# Binding YdeE with a two-helix minibinder

This site on YdeE, a predicted transcriptional regulator, mixes aromatic and aliphatic side chains with charged groups and exposed backbone. A binder has to cover the greasy surface while compensating any polar atoms it takes away from water.

Target sequence, possibly one domain of the protein: MALSILLLNEGMRCMKQIQSAELIGKEAATMIGLKWEGTFAEAGAGGIRKVQTEFKRRLHEIKNMMHPDELLGLSYHMTETGFVHYVAVQVDDVAFPNVPEGMVQFEVPAHDYVKYTHIKGESIESSYHLIYAWIEEQGLFLSNEPLTHYEVYPMKQDSNDHEPEFNIFVPVNKKS

Starting binder, 64 residues: GAREIRIQELKESLRYAKYYLLSSFAKIRNGNLSGEMMEKTKRQFRNLKAEYEGIQKALAEAQQ

Structure prediction before any mutation:
Amino acid sequence: MALSILLLNEGMRCMKQIQSAELIGKEAATMIGLKWEGTFAEAGAGGIRKVQTEFKRRLHEIKNMMHPDELLGLSYHMTETGFVHYVAVQVDDVAFPNVPEGMVQFEVPAHDYVKYTHIKGESIESSYHLIYAWIEEQGLFLSNEPLTHYEVYPMKQDSNDHEPEFNIFVPVNKKS
Amino acid sequence: GAREIRIQELKESLRYAKYYLLSSFAKIRNGNLSGEMMEKTKRQFRNLKAEYEGIQKALAEAQQ
């Protein structure tokens, strides 16, 4: 009984362990992905989900994928009418990259992040509130990088799932 | 149906808008911004807040 509860809270086979926020350093990473740009209304109307579906259909075209079970959604600075988003995977950085037609290769610089696991069934709004509150509570500062945040989804998760599970990464600095 | 699709679309629009609303708010509170960048970020936050609230109203109406 007690051990089973501890395993649930510790996250070995349950979701409780993955609800905590943590500071983590990440090395520079090379991405190949599809760029999306549009309004918040267009994103909600399925604009990003369509890009996710197309990208998954074309994954076989990417020869140097490092983490085949991880789909990234990277949100960049606001534009005048909306925002820029990339649906991507991390690839091995090689001298002669194979970038499929219509895709782009881009770099995500080394940086510190706050990682938080959004558990299926929890409010996404609450998860983001917890992250920003935790950042402030820890005395951390939001980064000035163009990348606002990114999410990592299980590759096999349905893009149309209304209650997705994913990891949230928000770039931070230890000093302003 | 069409109503349920509309509701899900509005929820997703709120999801993405919320990311930027929270980011803007956090930068105002502890981003150590210059005066010019502070004013730009505050303007951005006000515009985002208005858009977010409009989507919230649309969602509430769709759910009735």

All structures and binding outcomes here are computed predictions, not measurements. Each variant makes one or two swaps in the baseline, the best design so far, and swaps carry forward only when the variant improves on it.

## Along the first helix

The first swap is Y to N at position 20. The tyrosine lies against target F40, M78, F83 and T148 and hydrogen-bonds to the backbone of Y76. By the model's reckoning, this variant is a far weaker binder than the baseline. Asparagine retains only the F40 contact, probably because it is too short to fill the pocket or reach that backbone.

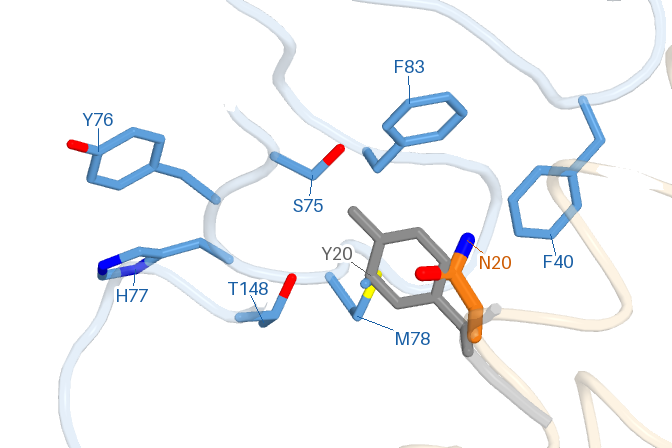
Y to N at position 20, with the old side chain gray, the new one orange, and target residues including F40, Y76, M78 and F83 blue. In every panel, a dashed line is a polar contact in that particular model; the text counts only contacts that most of the models share.

S to V at position 23 comes with K to M at position 27. The serine grazes target Y132, L142 and T148, and the lysine rests on L142. The pair yields a binder predicted to grip the target less firmly than the baseline. Methionine keeps the L142 contact, valine brushes only L142, and binder N32 stops packing against target S176. A branched, nonpolar residue may fit position 23 poorly, though this variant cannot separate the swaps.

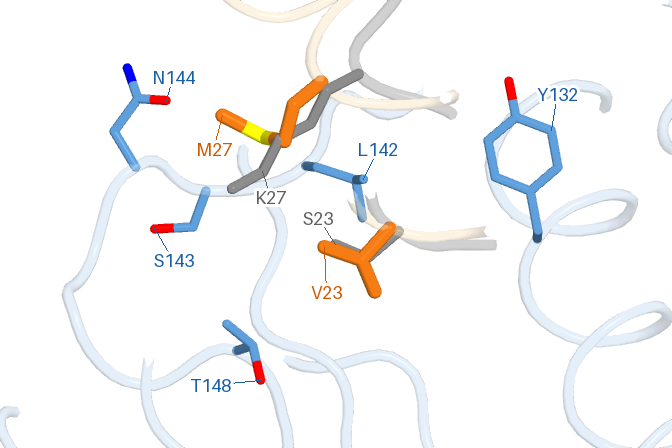
S to V at position 23 and K to M at position 27, near target Y132, L142 and T148.

The next variant combines E to K at position 12 with A to Q at position 26. The glutamate touches target G44 and forms a salt bridge with R49, while the alanine sits against target Y132 and L142. Against the baseline, the prediction comes out worse. Lysine only skims G44, glutamine keeps just L142, and binder L22 loses target Y128. Repulsion from R49 or crowding at position 26 could be responsible.

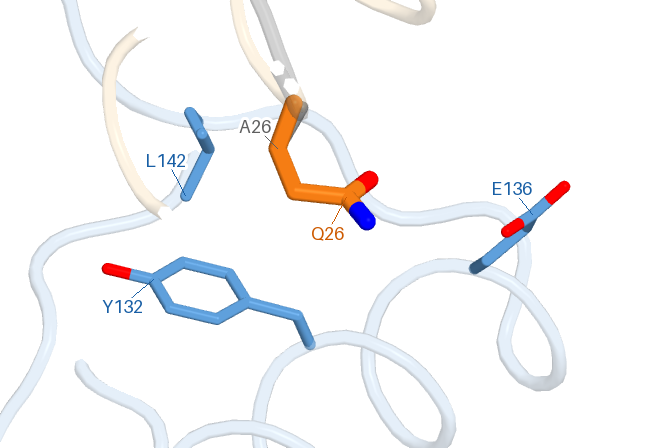
A to Q at position 26, with target Y132, E136 and L142.

K to R at position 18 replaces a lysine that forms a salt bridge with target E125 and a hydrogen bond with H129. The model rates this variant as good a binder as the baseline, so lysine stays. Arginine keeps the salt bridge and loses H129, while binder Y19 gains hydrogen bonds to target Y132 and H149. Either positive side chain seems to serve.

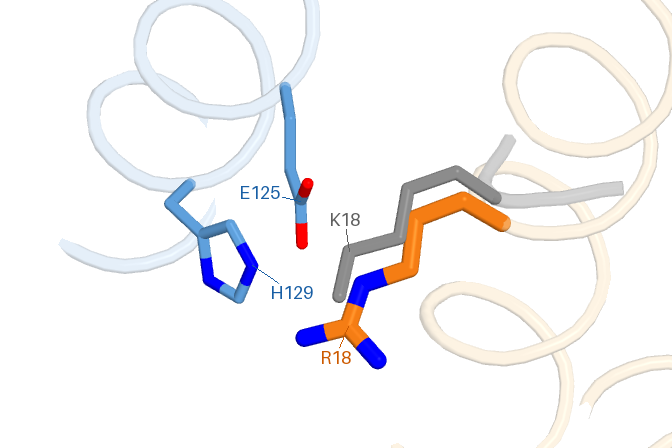
K to R at position 18, beside target E125 and H129.

E to K at position 9 is paired with E to D at position 12. Binder E9 lies on target G44 and A45, and binder E12 contacts target G44 and R49. The resulting binder is expected to hold the target less firmly than the baseline. The same contacts persist, salt bridge included, so they do not explain the drop.

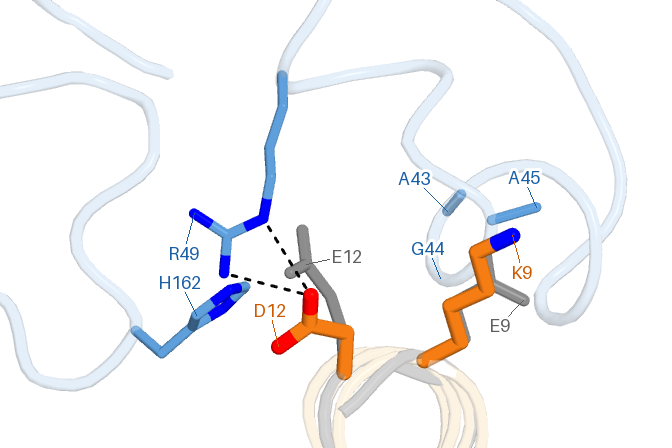
E to K at position 9 and E to D at position 12, near target G44, A45 and R49.

## Around target F40 and L142

A to R at position 26 accompanies L to Y at position 48, on the second helix. The alanine touches target Y132 and L142, and the leucine covers target F40 and M78. The computed result is worse than the baseline. Arginine adds a salt bridge to target E136, and tyrosine hydrogen-bonds to target H77 and the backbone of T79 and G82. However, binder positions 20 and 48 both lose target M78, and binder L22 loses target Y128 and H129. The new polar bonds may not repay the lost packing.

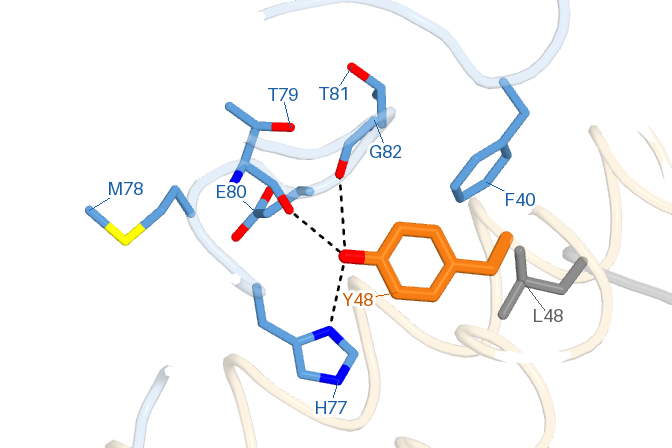
L to Y at position 48, with target F40 and the stretch from H77 to G82.

E to F at position 9 puts an aromatic ring where glutamate meets target G44 and A45. By the model's reckoning, the variant binds about as well as the baseline, and it is not kept. The ring adds target A41, while binder Y20 loses target T148 and binder Q44 loses target M78. The negative charge at position 9 appears dispensable.

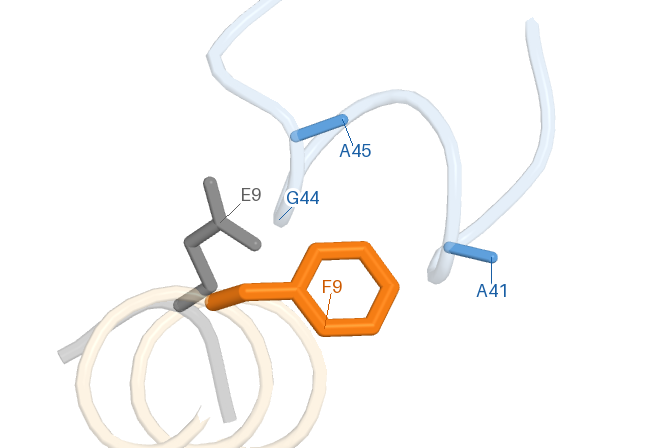
E to F at position 9, with target A41, G44 and A45.

N to Q at position 30 lengthens an amide side chain that only just reaches target E136, L140 and F141. The swap yields a binder predicted to grip more firmly, and it becomes the baseline. Glutamine hydrogen-bonds to the backbone of target L140 and L142 and lies against F141. Binder Y19 also gains hydrogen bonds to target Y132 and the T148 backbone. The extra methylene probably brings the amide within bonding distance of the target loop.

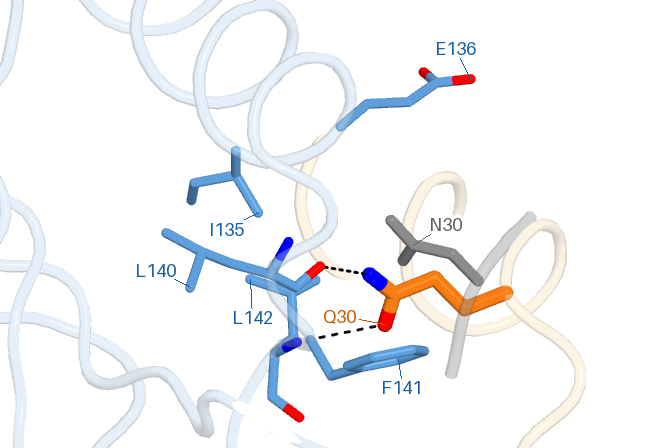
N to Q at position 30, with target E136, L140, F141 and L142.

## The target's E136 and the loop beyond it

R to M at position 29 replaces the binder's salt-bridge partner for target E136. Set against the baseline, which now carries Q30, the prediction is worse. Methionine finds no lasting contact, and binder Y19 loses its hydrogen bond to target Y132, although binder F25 picks up target L3. The missing charge pair is the likeliest cause.

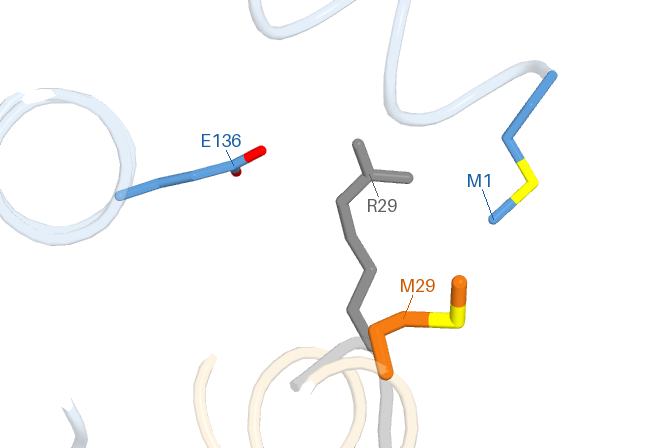
R to M at position 29, with target M1 and E136.

K to M at position 27 now appears alone. In this baseline the lysine rests on target L142 and hydrogen-bonds to H77. The modelled variant is as good a binder as the baseline, which stays unchanged. Methionine keeps L142 and gives up the hydrogen bond, apparently at little cost. This points toward valine at position 23 as the liability in the earlier pair, though the baseline was different then.

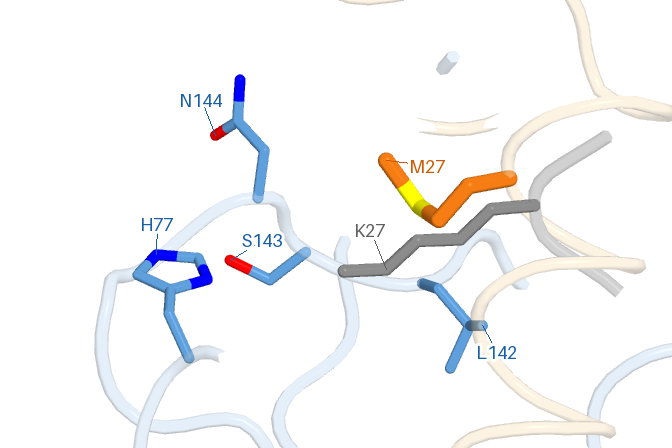
K to M at position 27, with target H77, L142, S143 and N144.

K to M at position 27 is next combined with S to K at position 13. The original lysine contacts target H77 and L142, and the serine hydrogen-bonds to the backbone of target F40. This binder is predicted to grip far less firmly than the baseline. It shifts on the target, leaving both new side chains with only glancing contacts. Since the methionine alone is neutral, the lysine at position 13 is the probable cause: a long, charged chain may not fit where serine meets the backbone.

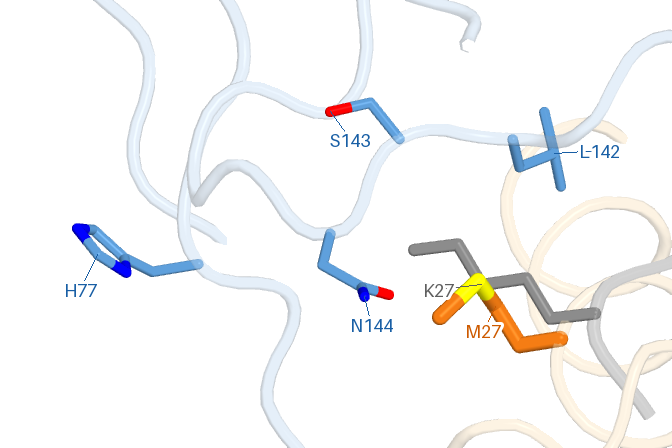
K to M at position 27 in the paired variant, with target H77, L142, S143 and N144.

Q to M at position 30 exchanges the amide that bonds to the backbone of target L140 and L142, beside F141, for a thioether. The computed outcome is far worse than the baseline. Methionine lies against target I135 and E136 instead, with a hydrogen bond to L142 made through the main chain, and binder Y20 loses target T148. Taken with the original asparagine, this suggests that position 30 needs both reach and a hydrogen-bonding tip.

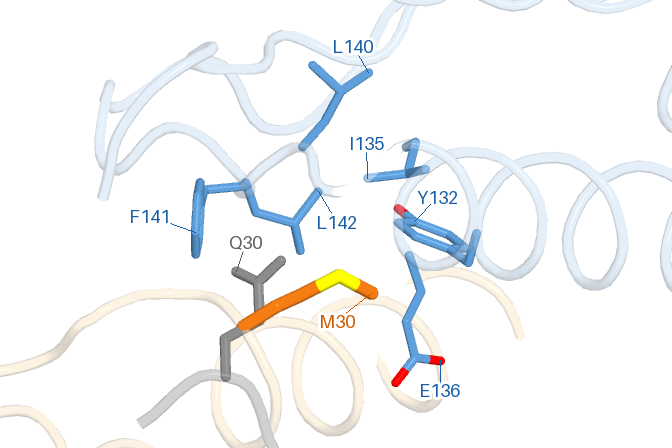
Q to M at position 30, with target I135, E136, L140, F141 and L142.

## The aromatic core and its polar rim

Y to W at position 16 comes with I to F at position 55. The tyrosine sits among target F40, A43, I48 and F83, while the isoleucine has no consistent target contact. By the model's reckoning, the variant is a stronger binder than the baseline, and both swaps carry forward. Tryptophan keeps the tyrosine's neighbours and adds target H85, phenylalanine reaches target F40 and A41, and binder Q44 regains target M78. The larger side chains plausibly bury more nonpolar surface, but neither can be credited alone.

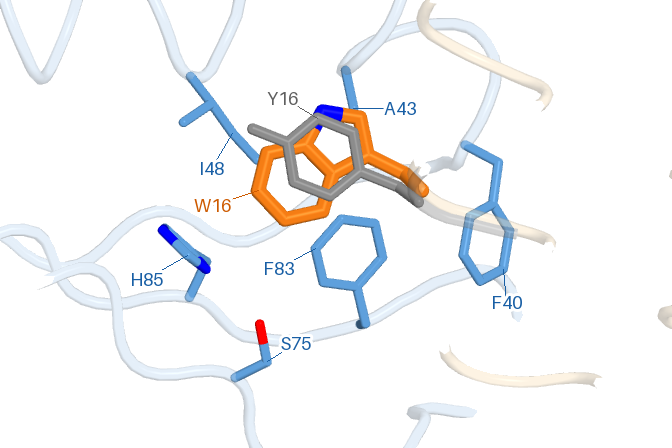
Y to W at position 16, among target F40, A43, I48, F83 and H85.

E to D at position 9 and K to R at position 18 both preserve charge. The glutamate touches target G44 and A45, and the lysine pairs with target E125 and leans on H129. Together they yield a binder expected to grip about as firmly as the baseline, so neither is kept. Aspartate retains G44 and A45 and arginine retains the salt bridge, which may be why little changes. The H129 contact goes, as does that between binder L48 and target M78.

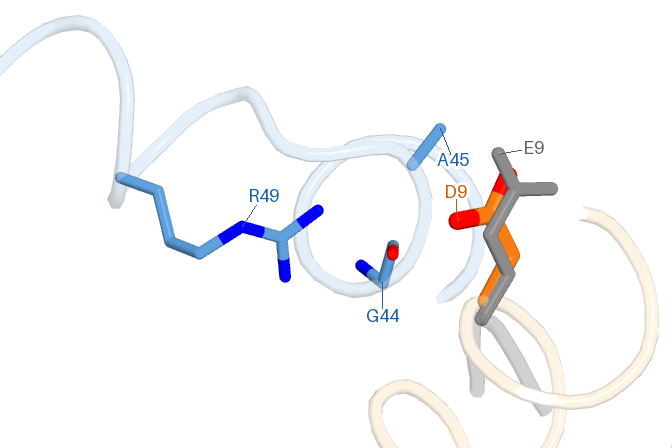
E to D at position 9, with target G44, A45 and R49.

E to T at position 12 is joined by R to S at position 15. The glutamate touches target G44 and pairs with R49. The arginine lies on target I124, pairs with E151 and hydrogen-bonds to Y153. The prediction is roughly equivalent to the baseline, which stands. Threonine keeps only G44, serine makes no stable contact, and binder Y19 loses target H149. These salt bridges may barely repay the cost of shedding water, or the swaps may offset each other.

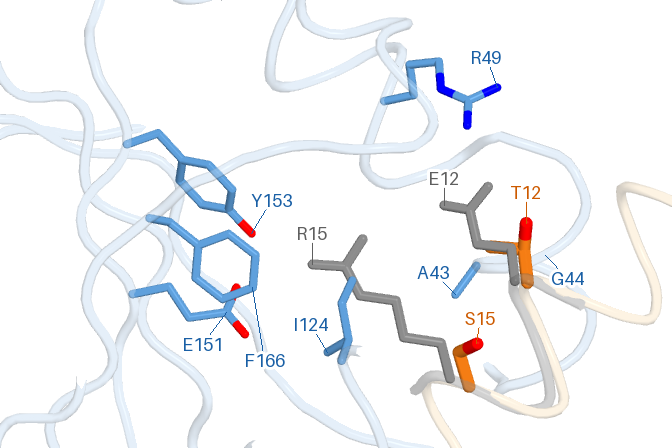
E to T at position 12 and R to S at position 15, with target G44, R49, I124, E151 and Y153.

E to N at position 12 is combined with Y to P at position 19. The glutamate again contacts target G44 and R49, and in this baseline the tyrosine rests against target Y128 and H149. The model makes this variant a stronger binder than the baseline, and both swaps are kept. Asparagine trades the salt bridge for a hydrogen bond to the G44 backbone, and proline still touches Y128 and H149. Binder Y20 gains target S75 and H149, and binder Y52 hydrogen-bonds to target E125. Meanwhile, binder W16, L22 and A26 lose target F40, H129 and Y132, respectively. Proline usually strains a helix, but here a smaller residue or a slight bend may let Y20 settle deeper. The share of each swap is unresolved.

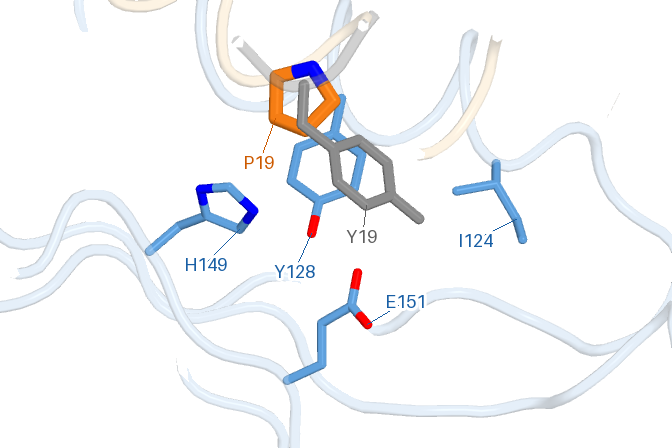
Y to P at position 19, with target I124, Y128, H149 and E151.

## The whole interface

That variant is the best overall, with predicted binding far better than the start and a confidently modelled interface. It differs from the starting binder by N12, W16, P19, Q30 and F55.

Final sequence: GAREIRIQELKNSLRWAKPYLLSSFAKIRQGNLSGEMMEKTKRQFRNLKAEYEGFQKALAEAQQ

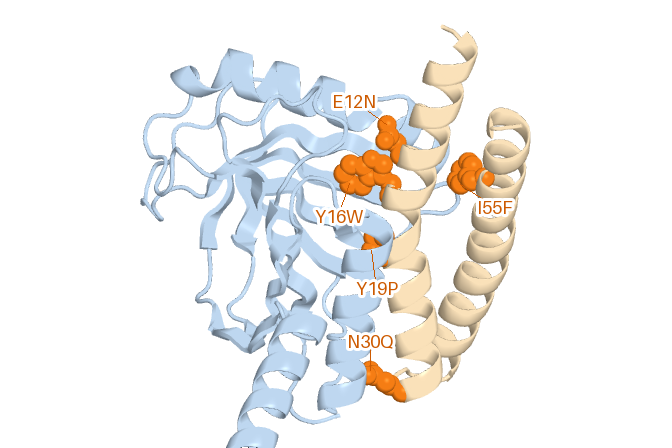
The final complex, with the target pale blue, the binder pale orange, and side chains that differ from the start as orange spheres.

The predictions favor an aromatic core on the binder. Tyrosine at position 20 fills the pocket by target F40, M78 and F83 and bonds to the Y76 backbone. Binder W16 and F55, tested only together, extend the packing around it. Binder N12 and P19 are also favored only as a pair, so they give no general licence for proline in a helix.

Around the core, the predictions favor polar side chains sized to reach their partners: glutamine at position 30 for the backbone of target L140 and L142, a small serine at position 13 for the backbone of target F40, and arginine at position 29 for target E136. Position 18 accepts lysine or arginine, position 27 lysine or methionine, and position 9 an acid or phenylalanine. The salt bridges at positions 12 and 15 appear optional.

The swaps to avoid, on these predictions, are a short side chain at position 20, a long charged one at 13, and a nonpolar replacement at 29 or 30. Valine at 23, larger residues at 26, tyrosine at 48, lysine at 9 or 12 and aspartate at 12 are also suspect, though each appears only alongside another swap.